The target is transcription elongation factor GreB from an unclassified Anaeromyxobacter.

Target sequence: MKKGETPIKPTQPGSPLRYITPQGYRKIAAEHERIWTVLRPGIVAEVEAAAALGDRSENAEYIYGKRKLRELDRRLRFLSELMDGLTVLDPKPHPTGKAYFGAWVVVEDDEGEERAYRLVGPDEADASAGYISVDAPLGRALLGKAEGDRARVQRPAGKLVLTVVEVRWTPPHPGSTPR

Starting binder sequence: MTEAELAALREAARGVSDTDLLYLFFEWVYERRDDDPDDQEAAYELVYGPESRAAFERFRRLVLGE

Here is the predicted structure of the unmutated complex.
Amino acid sequence: MKKGETPIKPTQPGSPLRYITPQGYRKIAAEHERIWTVLRPGIVAEVEAAAALGDRSENAEYIYGKRKLRELDRRLRFLSELMDGLTVLDPKPHPTGKAYFGAWVVVEDDEGEERAYRLVGPDEADASAGYISVDAPLGRALLGKAEGDRARVQRPAGKLVLTVVEVRWTPPHPGSTPR
Amino acid sequence: MTEAELAALREAARGVSDTDLLYLFFEWVYERRDDDPDDQEAAYELVYGPESRAAFERFRRLVLGE
Repeated sequence: MKKGETPIKPTQPGSPLRYITPQGYRKIAAEHERIWTVLRPGIVAEVEAAAALGDRSENAEYIYGKRKLRELDRRLRFLSELMDGLTVLDPKPHPTGKAYFGAWVVVEDDEGEERAYRLVGPDEADASAGYISVDAPLGRALLGKAEGDRARVQRPAGKLVLTVVEVRWTPPHPGSTPR
Repeated sequence: MTEAELAALREAARGVSDTDLLYLFFEWVYERRDDDPDDQEAAYELVYGPESRAAFERFRRLVLGE
């Protein structure tokens, strides 16, 4: 890649802090490393092999490969810029009892169903794992809450009311997760 | 903020990383506010909102004496 000349973006006054857990950052960095060290070299080799055949009717593989390289290069640039703008926070137990970034929050709905969510950055959110972005309505409602507090979330499906059962800094036991 | 509160914050901030200063900032913002919705929204905006970097930098300068 010869385009290392992208101007360094000036830090704009008032830009927000964008938080991520160490685990989330490592996943982004691992994707970048895999593209750079595995996927891109593989496509380069395929493009070179296609070009070596010398048959114009086979230029489709060459053209496809070049397009794939541009896609990978865009992804690499995006991931690099993303990583440069992230603030990595290693969550630590706090005596406050309030849910901050990186906390696990065990909640109970009005039907008595318990769920566990982790408050994380927008770039590592994963609803299937219970990782809820601090930018999402549910995440915003849980931030600052402590055991016994209620969180109210307006969703397209209707109002959701949750009671905080526990705030913790380690994953809950497997038996505390929903069936 | 009282002089005693500032002295305590400055003591807690001595020799800590910027990450630890961020958690001190989170605590300071949230402990000073009640649970009513307007206070919670103000706390959220200071920590996670569009001005969060500027808010943290002001806090940092205050507690580090810069």

All structures and effects described here are computed predictions, not experimental measurements.

## Design 1

Q: Binder L22 rests against target Y19 and L89. Does L22→H reduce affinity?

A: No, predicted affinity rises, and this becomes the working design. H22 keeps both contacts, reaches target L17 and hydrogen-bonds to target Y19. A ring that both packs and bonds probably suits this partly polar spot.

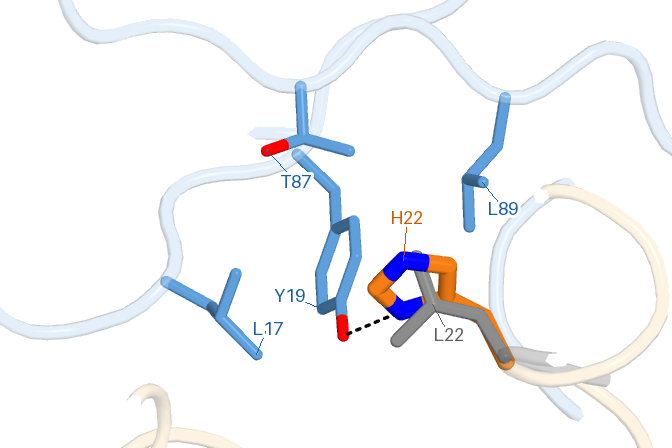
L22→H beside target L17, Y19 and L89, with the old side chain gray, the new one orange and target residues blue. These views use one predicted model apiece and draw its polar contacts as dashes; the description keeps to bonds found in a majority of the models.

## Design 2

Q: Binder Y23 lies among target L89, P91, H94, Y100, F101 and W169, hydrogen-bonding to the F101 backbone. Binder F56 touches target L17, while E31 and P50 only graze the target. How does Y23→E + E31→G + P50→S + F56→Y change binding?

A: It erodes predicted binding. Y56 still meets target L17, but E23 retains only target H94. Emptying the tyrosine's niche is a likely cause, though glycine may also loosen the helix.

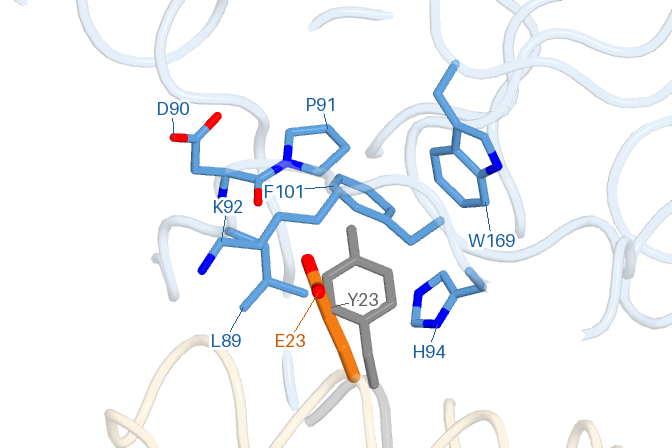
Y23→E among target L89, P91, H94, F101 and W169.

## Design 3

Q: Binder Y48 sits against target Y19, V134 and L143, and G49 skims target P16. How does Y48→H + G49→S compare with the working design?

A: It falls far short in predicted affinity. H48 holds only target V134, and S49 gains nothing. The smaller, more polar ring probably covers this hydrophobic patch poorly, although losing glycine could also strain the loop.

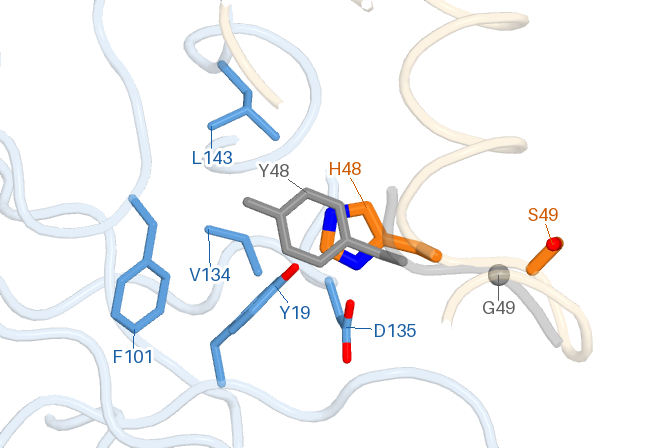
Y48→H + G49→S near target Y19, V134 and L143.

## Design 4

Q: Binder Y30 touches target Y100, L143 and G144, while E31 makes little contact. Binder S52 and F56 meet target L17, with S52 hydrogen-bonding to its backbone. Does Y30→F + E31→R + S52→T + F56→A reduce affinity?

A: Yes, predicted affinity drops sharply. The variant cannot be placed reliably on the target, so no contacts explain the loss and no single edit can be blamed.

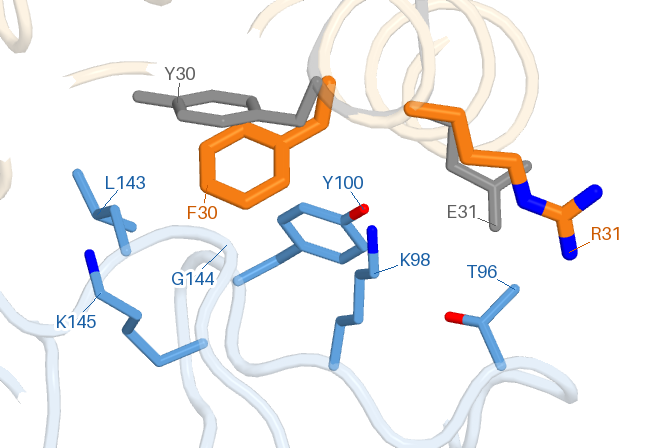
Y30→F + E31→R, laid onto the working design's pose, near target K98, Y100 and L143.

## Design 5

Q: Binder P50, in a loop, brushes target G14, S15 and P16. How does P50→M change binding?

A: It leaves predicted binding about as is, and the edit is not kept. M50 settles against target P16, but this peripheral contact apparently adds little.

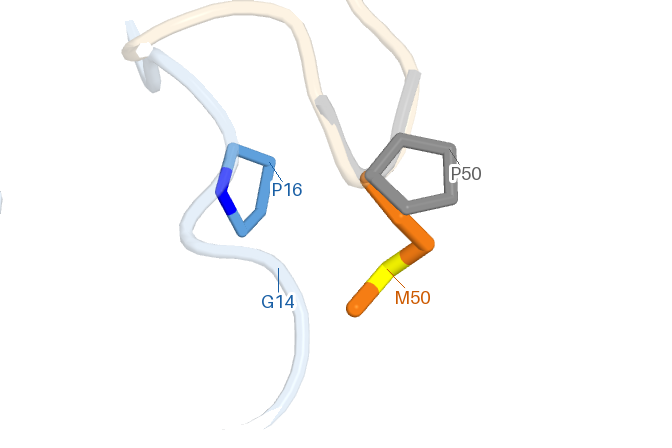
P50→M beside target G14 and P16.

## Design 6

Q: Binder F26 nestles among target Y19, L89, Y100 and F101. Binder R53 hydrogen-bonds to target S15 and lies along L17. How does F26→W + R53→E compare with the working design?

A: Its modelled affinity falls short. W26 adds a hydrogen bond to target Y19, but binder Y23 loses its bond to the target F101 backbone. E53 bonds to target S15 only backbone to backbone. Crowding by tryptophan or the loss of arginine could be responsible.

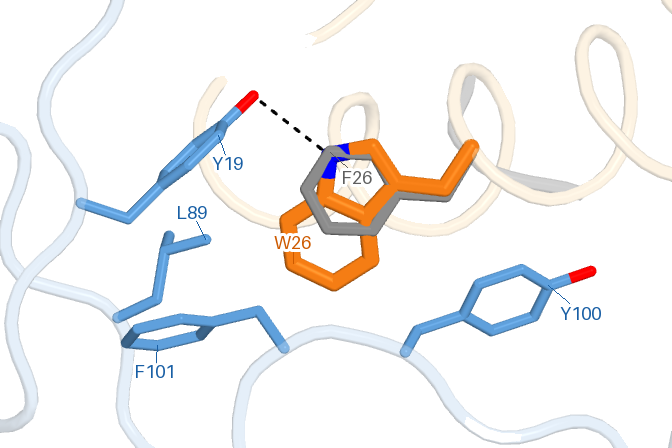
F26→W among target Y19, L89, Y100 and F101.

## Design 7

Q: Binder Q40 hardly reaches target L143 and K145. Binder Y44 contacts target V134, R140 and L143, hydrogen-bonding to D135 and the V134 backbone. Does Q40→R + Y44→W reduce affinity?

A: No, computed affinity increases, and both edits join the working design. R40 hydrogen-bonds to the target backbone at R140, A141 and L143. W44 keeps the V134 bond and leans on target D135 and R140. The new bonds may outweigh repulsion between R40 and target K145, which gains a salt bridge with binder D35, but neither edit is tested alone.

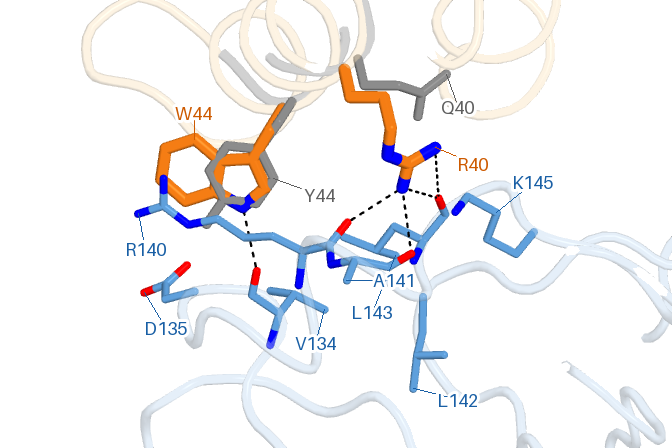
Q40→R + Y44→W near target V134, D135, R140, A141, L143 and K145.

## Design 8

Q: Binder F26 is surrounded by target Y19, L89, Y100 and F101. How does F26→Y change binding?

A: It severely erodes predicted binding. Y26 has the same neighbors, so the contacts do not explain this. One possibility is that the hydroxyl is buried without a partner.

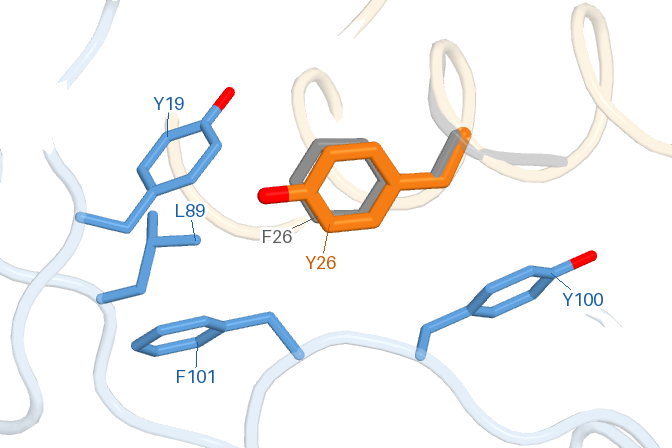
F26→Y among target Y19, L89, Y100 and F101.

## Design 9

Q: Binder D20 forms a salt bridge with target K92, and W44 meets target V134, D135 and R140. Binder V47 grazes target L17 and Y19, and R53 rests on that same L17. How does D20→E + W44→Y + V47→W + R53→F compare with the working design?

A: It is predicted to fall short. E20 and Y44 preserve the old contacts, W47 reaches target Y19, V134 and L143, and F53 adds target P10 and T11. However, binder F26 loses target Y19 and L89, suggesting that the added bulk disturbs central packing.

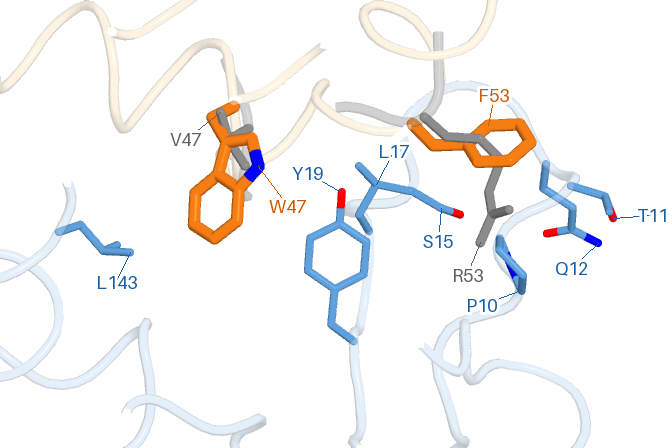
V47→W + R53→F near target P10, T11, L17, Y19 and L143.

## Design 10

Q: Binder T19 touches target L89, and E27 hydrogen-bonds to target H94 and contacts Y100. Binder P50 only skims the target, and A42 has no lasting contact. Does T19→N + E27→W + A42→R + P50→F reduce affinity?

A: No, predicted affinity improves, and all four edits enter the working design. W27 spreads across target K92, H94, P95 and Y100, N19 hydrogen-bonds to the target D90 backbone, and F50 meets target G14. R42 finds no steady partner. The broad tryptophan face plausibly helps, but its share cannot be separated.

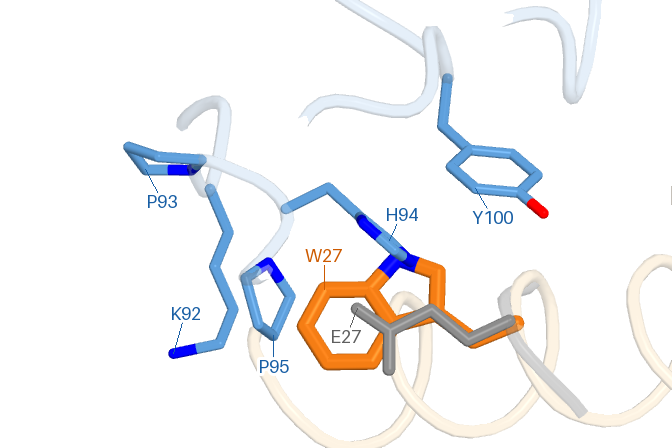
E27→W beside target K92, H94, P95 and Y100.

## Design 11

Q: Binder F26 now contacts target Y19, L89 and Y100. How does F26→M change binding?

A: Modelled binding stays about level, and F26 is retained. M26 touches target Y19 and F101, suggesting that a flexible nonpolar chain can stand in for the ring.

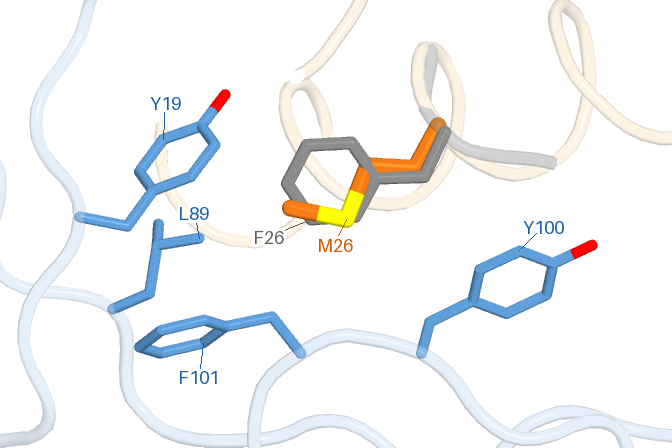
F26→M among target Y19, L89, Y100 and F101.

## Design 12

Q: Binder Y30 spans target Y100 and L143. How does Y30→L compare with the working design?

A: It trails in predicted affinity. L30 reaches only target Y100, and the salt bridge from binder D35 to target K145 disappears. Leucine is probably too short to link the two surfaces.

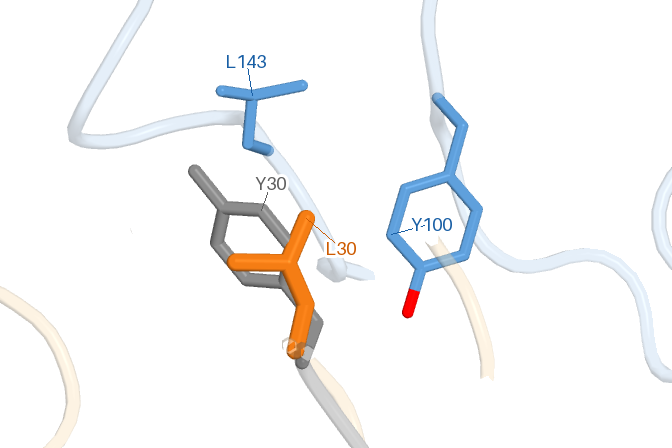
Y30→L beside target Y100 and L143.

## Design 13

Q: Binder F26 lies against target Y19, L89 and Y100. Binder R53 hydrogen-bonds to target S15 and the P10 backbone and touches L17. Does F26→D + R53→I reduce affinity?

A: Yes, computed affinity falls steeply, and no dependable bound structure emerges. A charge in the nonpolar pocket is probably costly, and isoleucine cannot make arginine's hydrogen bonds. Either could contribute.

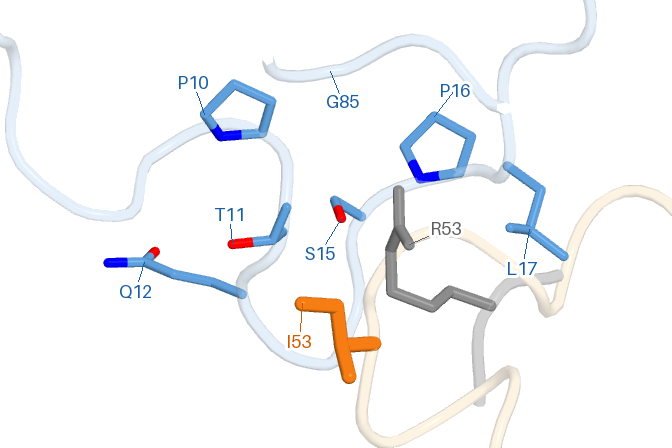
R53→I, laid onto the working design's pose, near target P10, S15 and L17.

## Design 14

Q: Binder R40 bonds to the target backbone at R140, A141 and L143, close to the target's positive K145. How does R40→Y change binding?

A: It weakens predicted binding. Y40 lies against target G144 and K145 without those hydrogen bonds, which seem to matter more than relieving the repulsion.

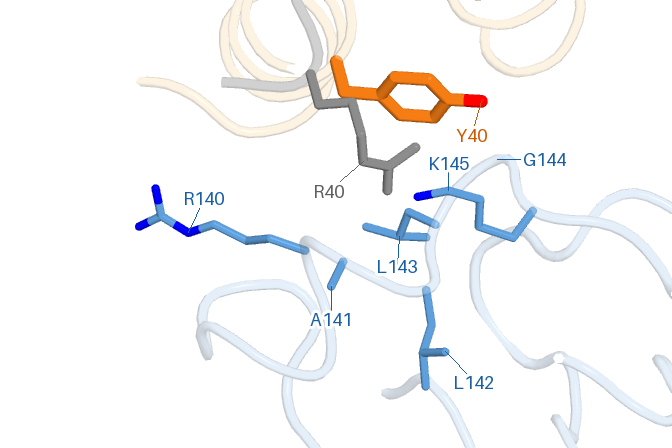
R40→Y near target R140, A141, L143, G144 and K145.

## Design 15

Q: Binder R40 again starts with its backbone bonds to target R140, A141 and L143. How does R40→F compare with the working design?

A: Its expected affinity is lower. F40 makes no lasting target contact. Like tyrosine, it suggests that this site prefers arginine's hydrogen-bond donors to an aromatic ring.

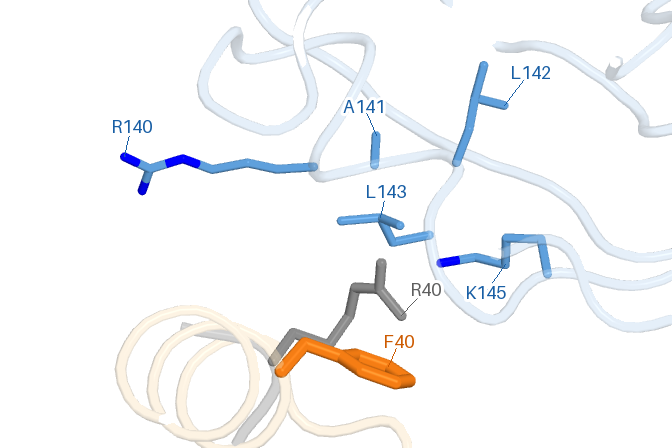
R40→F near target R140, A141, L143 and K145.

## Design 16

Q: Binder R53 runs along target L17 and bonds to target S15 and the P10 backbone. Does R53→H reduce affinity?

A: Yes, predicted affinity decreases. H53 touches target P13 and L17 but makes neither hydrogen bond, probably for lack of reach. Binder W27 also loses target K92 and P95.

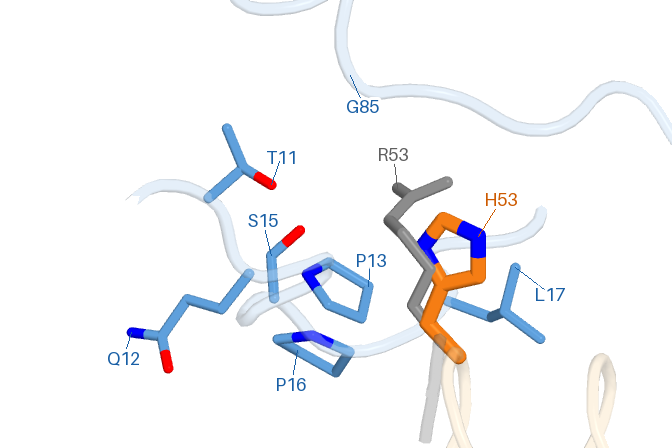
R53→H near target P13, S15 and L17.

## Design 17

Q: With binder R53 engaging target P10, S15 and L17 as before, how does R53→Q change binding?

A: It erodes modelled binding. Q53 rests on target S15 and L17 without the hydrogen bonds, and binder W27 again loses target K92 and P95. Polarity alone apparently cannot replace arginine's length and donor groups.

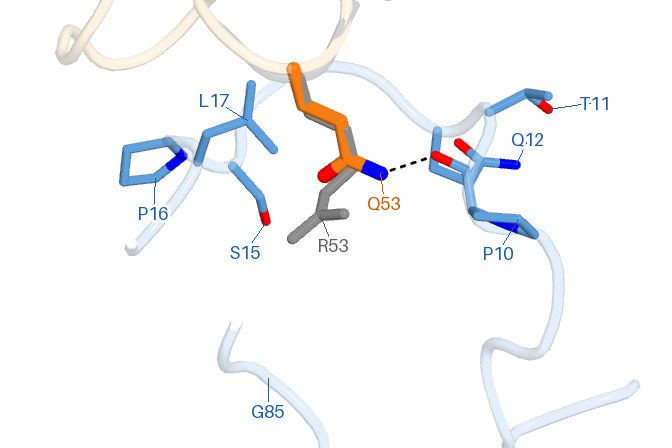
R53→Q near target P10, S15 and L17.

## Design 18

Q: Binder Y48 covers target Y19, V134 and L143, and F50 touches target G14. Binder S52 bonds to the target L17 backbone, and R53 to target P10 and S15. How does Y48→I + F50→Q + S52→R + R53→Q compare with the working design?

A: It falls far behind in predicted affinity. R52 keeps the backbone bond and adds packing against target L17 and Y19, but I48 loses target L143, Q50 loses target G14, and Q53 lacks arginine's bonds. R53→Q is unfavorable alone, and reduced coverage at position 48 may deepen the loss.

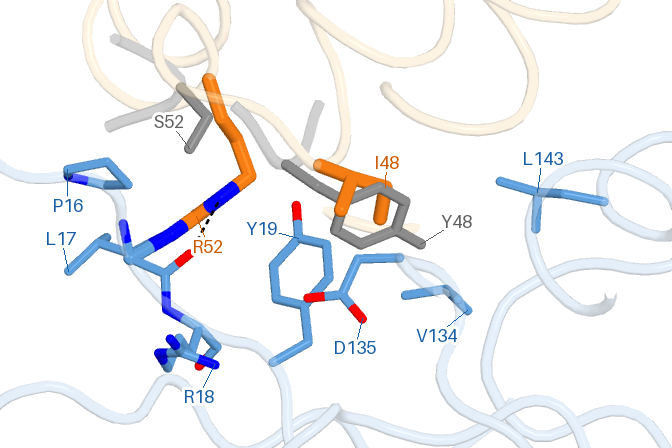
Y48→I + S52→R near target L17, Y19, V134 and L143.

## What the predictions favor

The best overall is design 10, predicted to bind far better than the start. It carries L22→H + Q40→R + Y44→W + T19→N + E27→W + A42→R + P50→F.

Final binder sequence: MTEAELAALREAARGVSDNDLHYLFFWWVYERRDDDPDDRERAWELVYGFESRAAFERFRRLVLGE

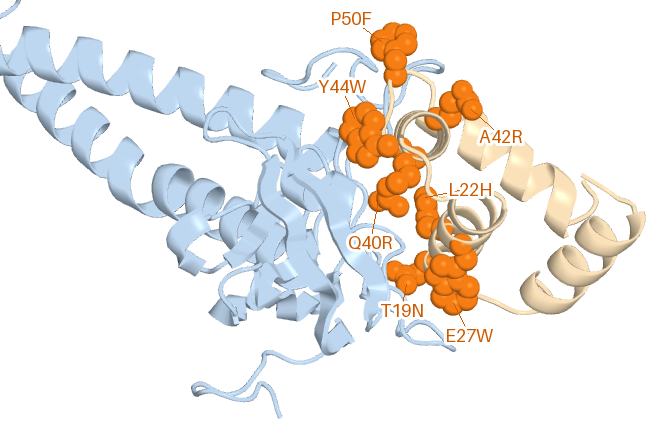
The final complex, with the target pale blue, the binder pale orange and side chains that differ from the start as orange spheres.

At the center, around target Y19, L89 and Y100, the predictions favor a hydrogen-bonding histidine at binder position 22 and a nonpolar phenylalanine or methionine at 26. They favor tyrosine's reach at 30 and, judging from combined edits, at 23 and 48.

Toward the edges, they favor arginine at binder positions 40 and 53, where a long side chain can donate hydrogen bonds to the target backbone. Binder N19, W27 and W44 add packing or backbone bonds, although each arrives with other edits. Position 50 appears tolerant.

The predictions argue against a hydroxyl, and probably a charge, at binder position 26, against shrinking the interface tyrosines, and against trading the arginines' hydrogen bonds for packing alone.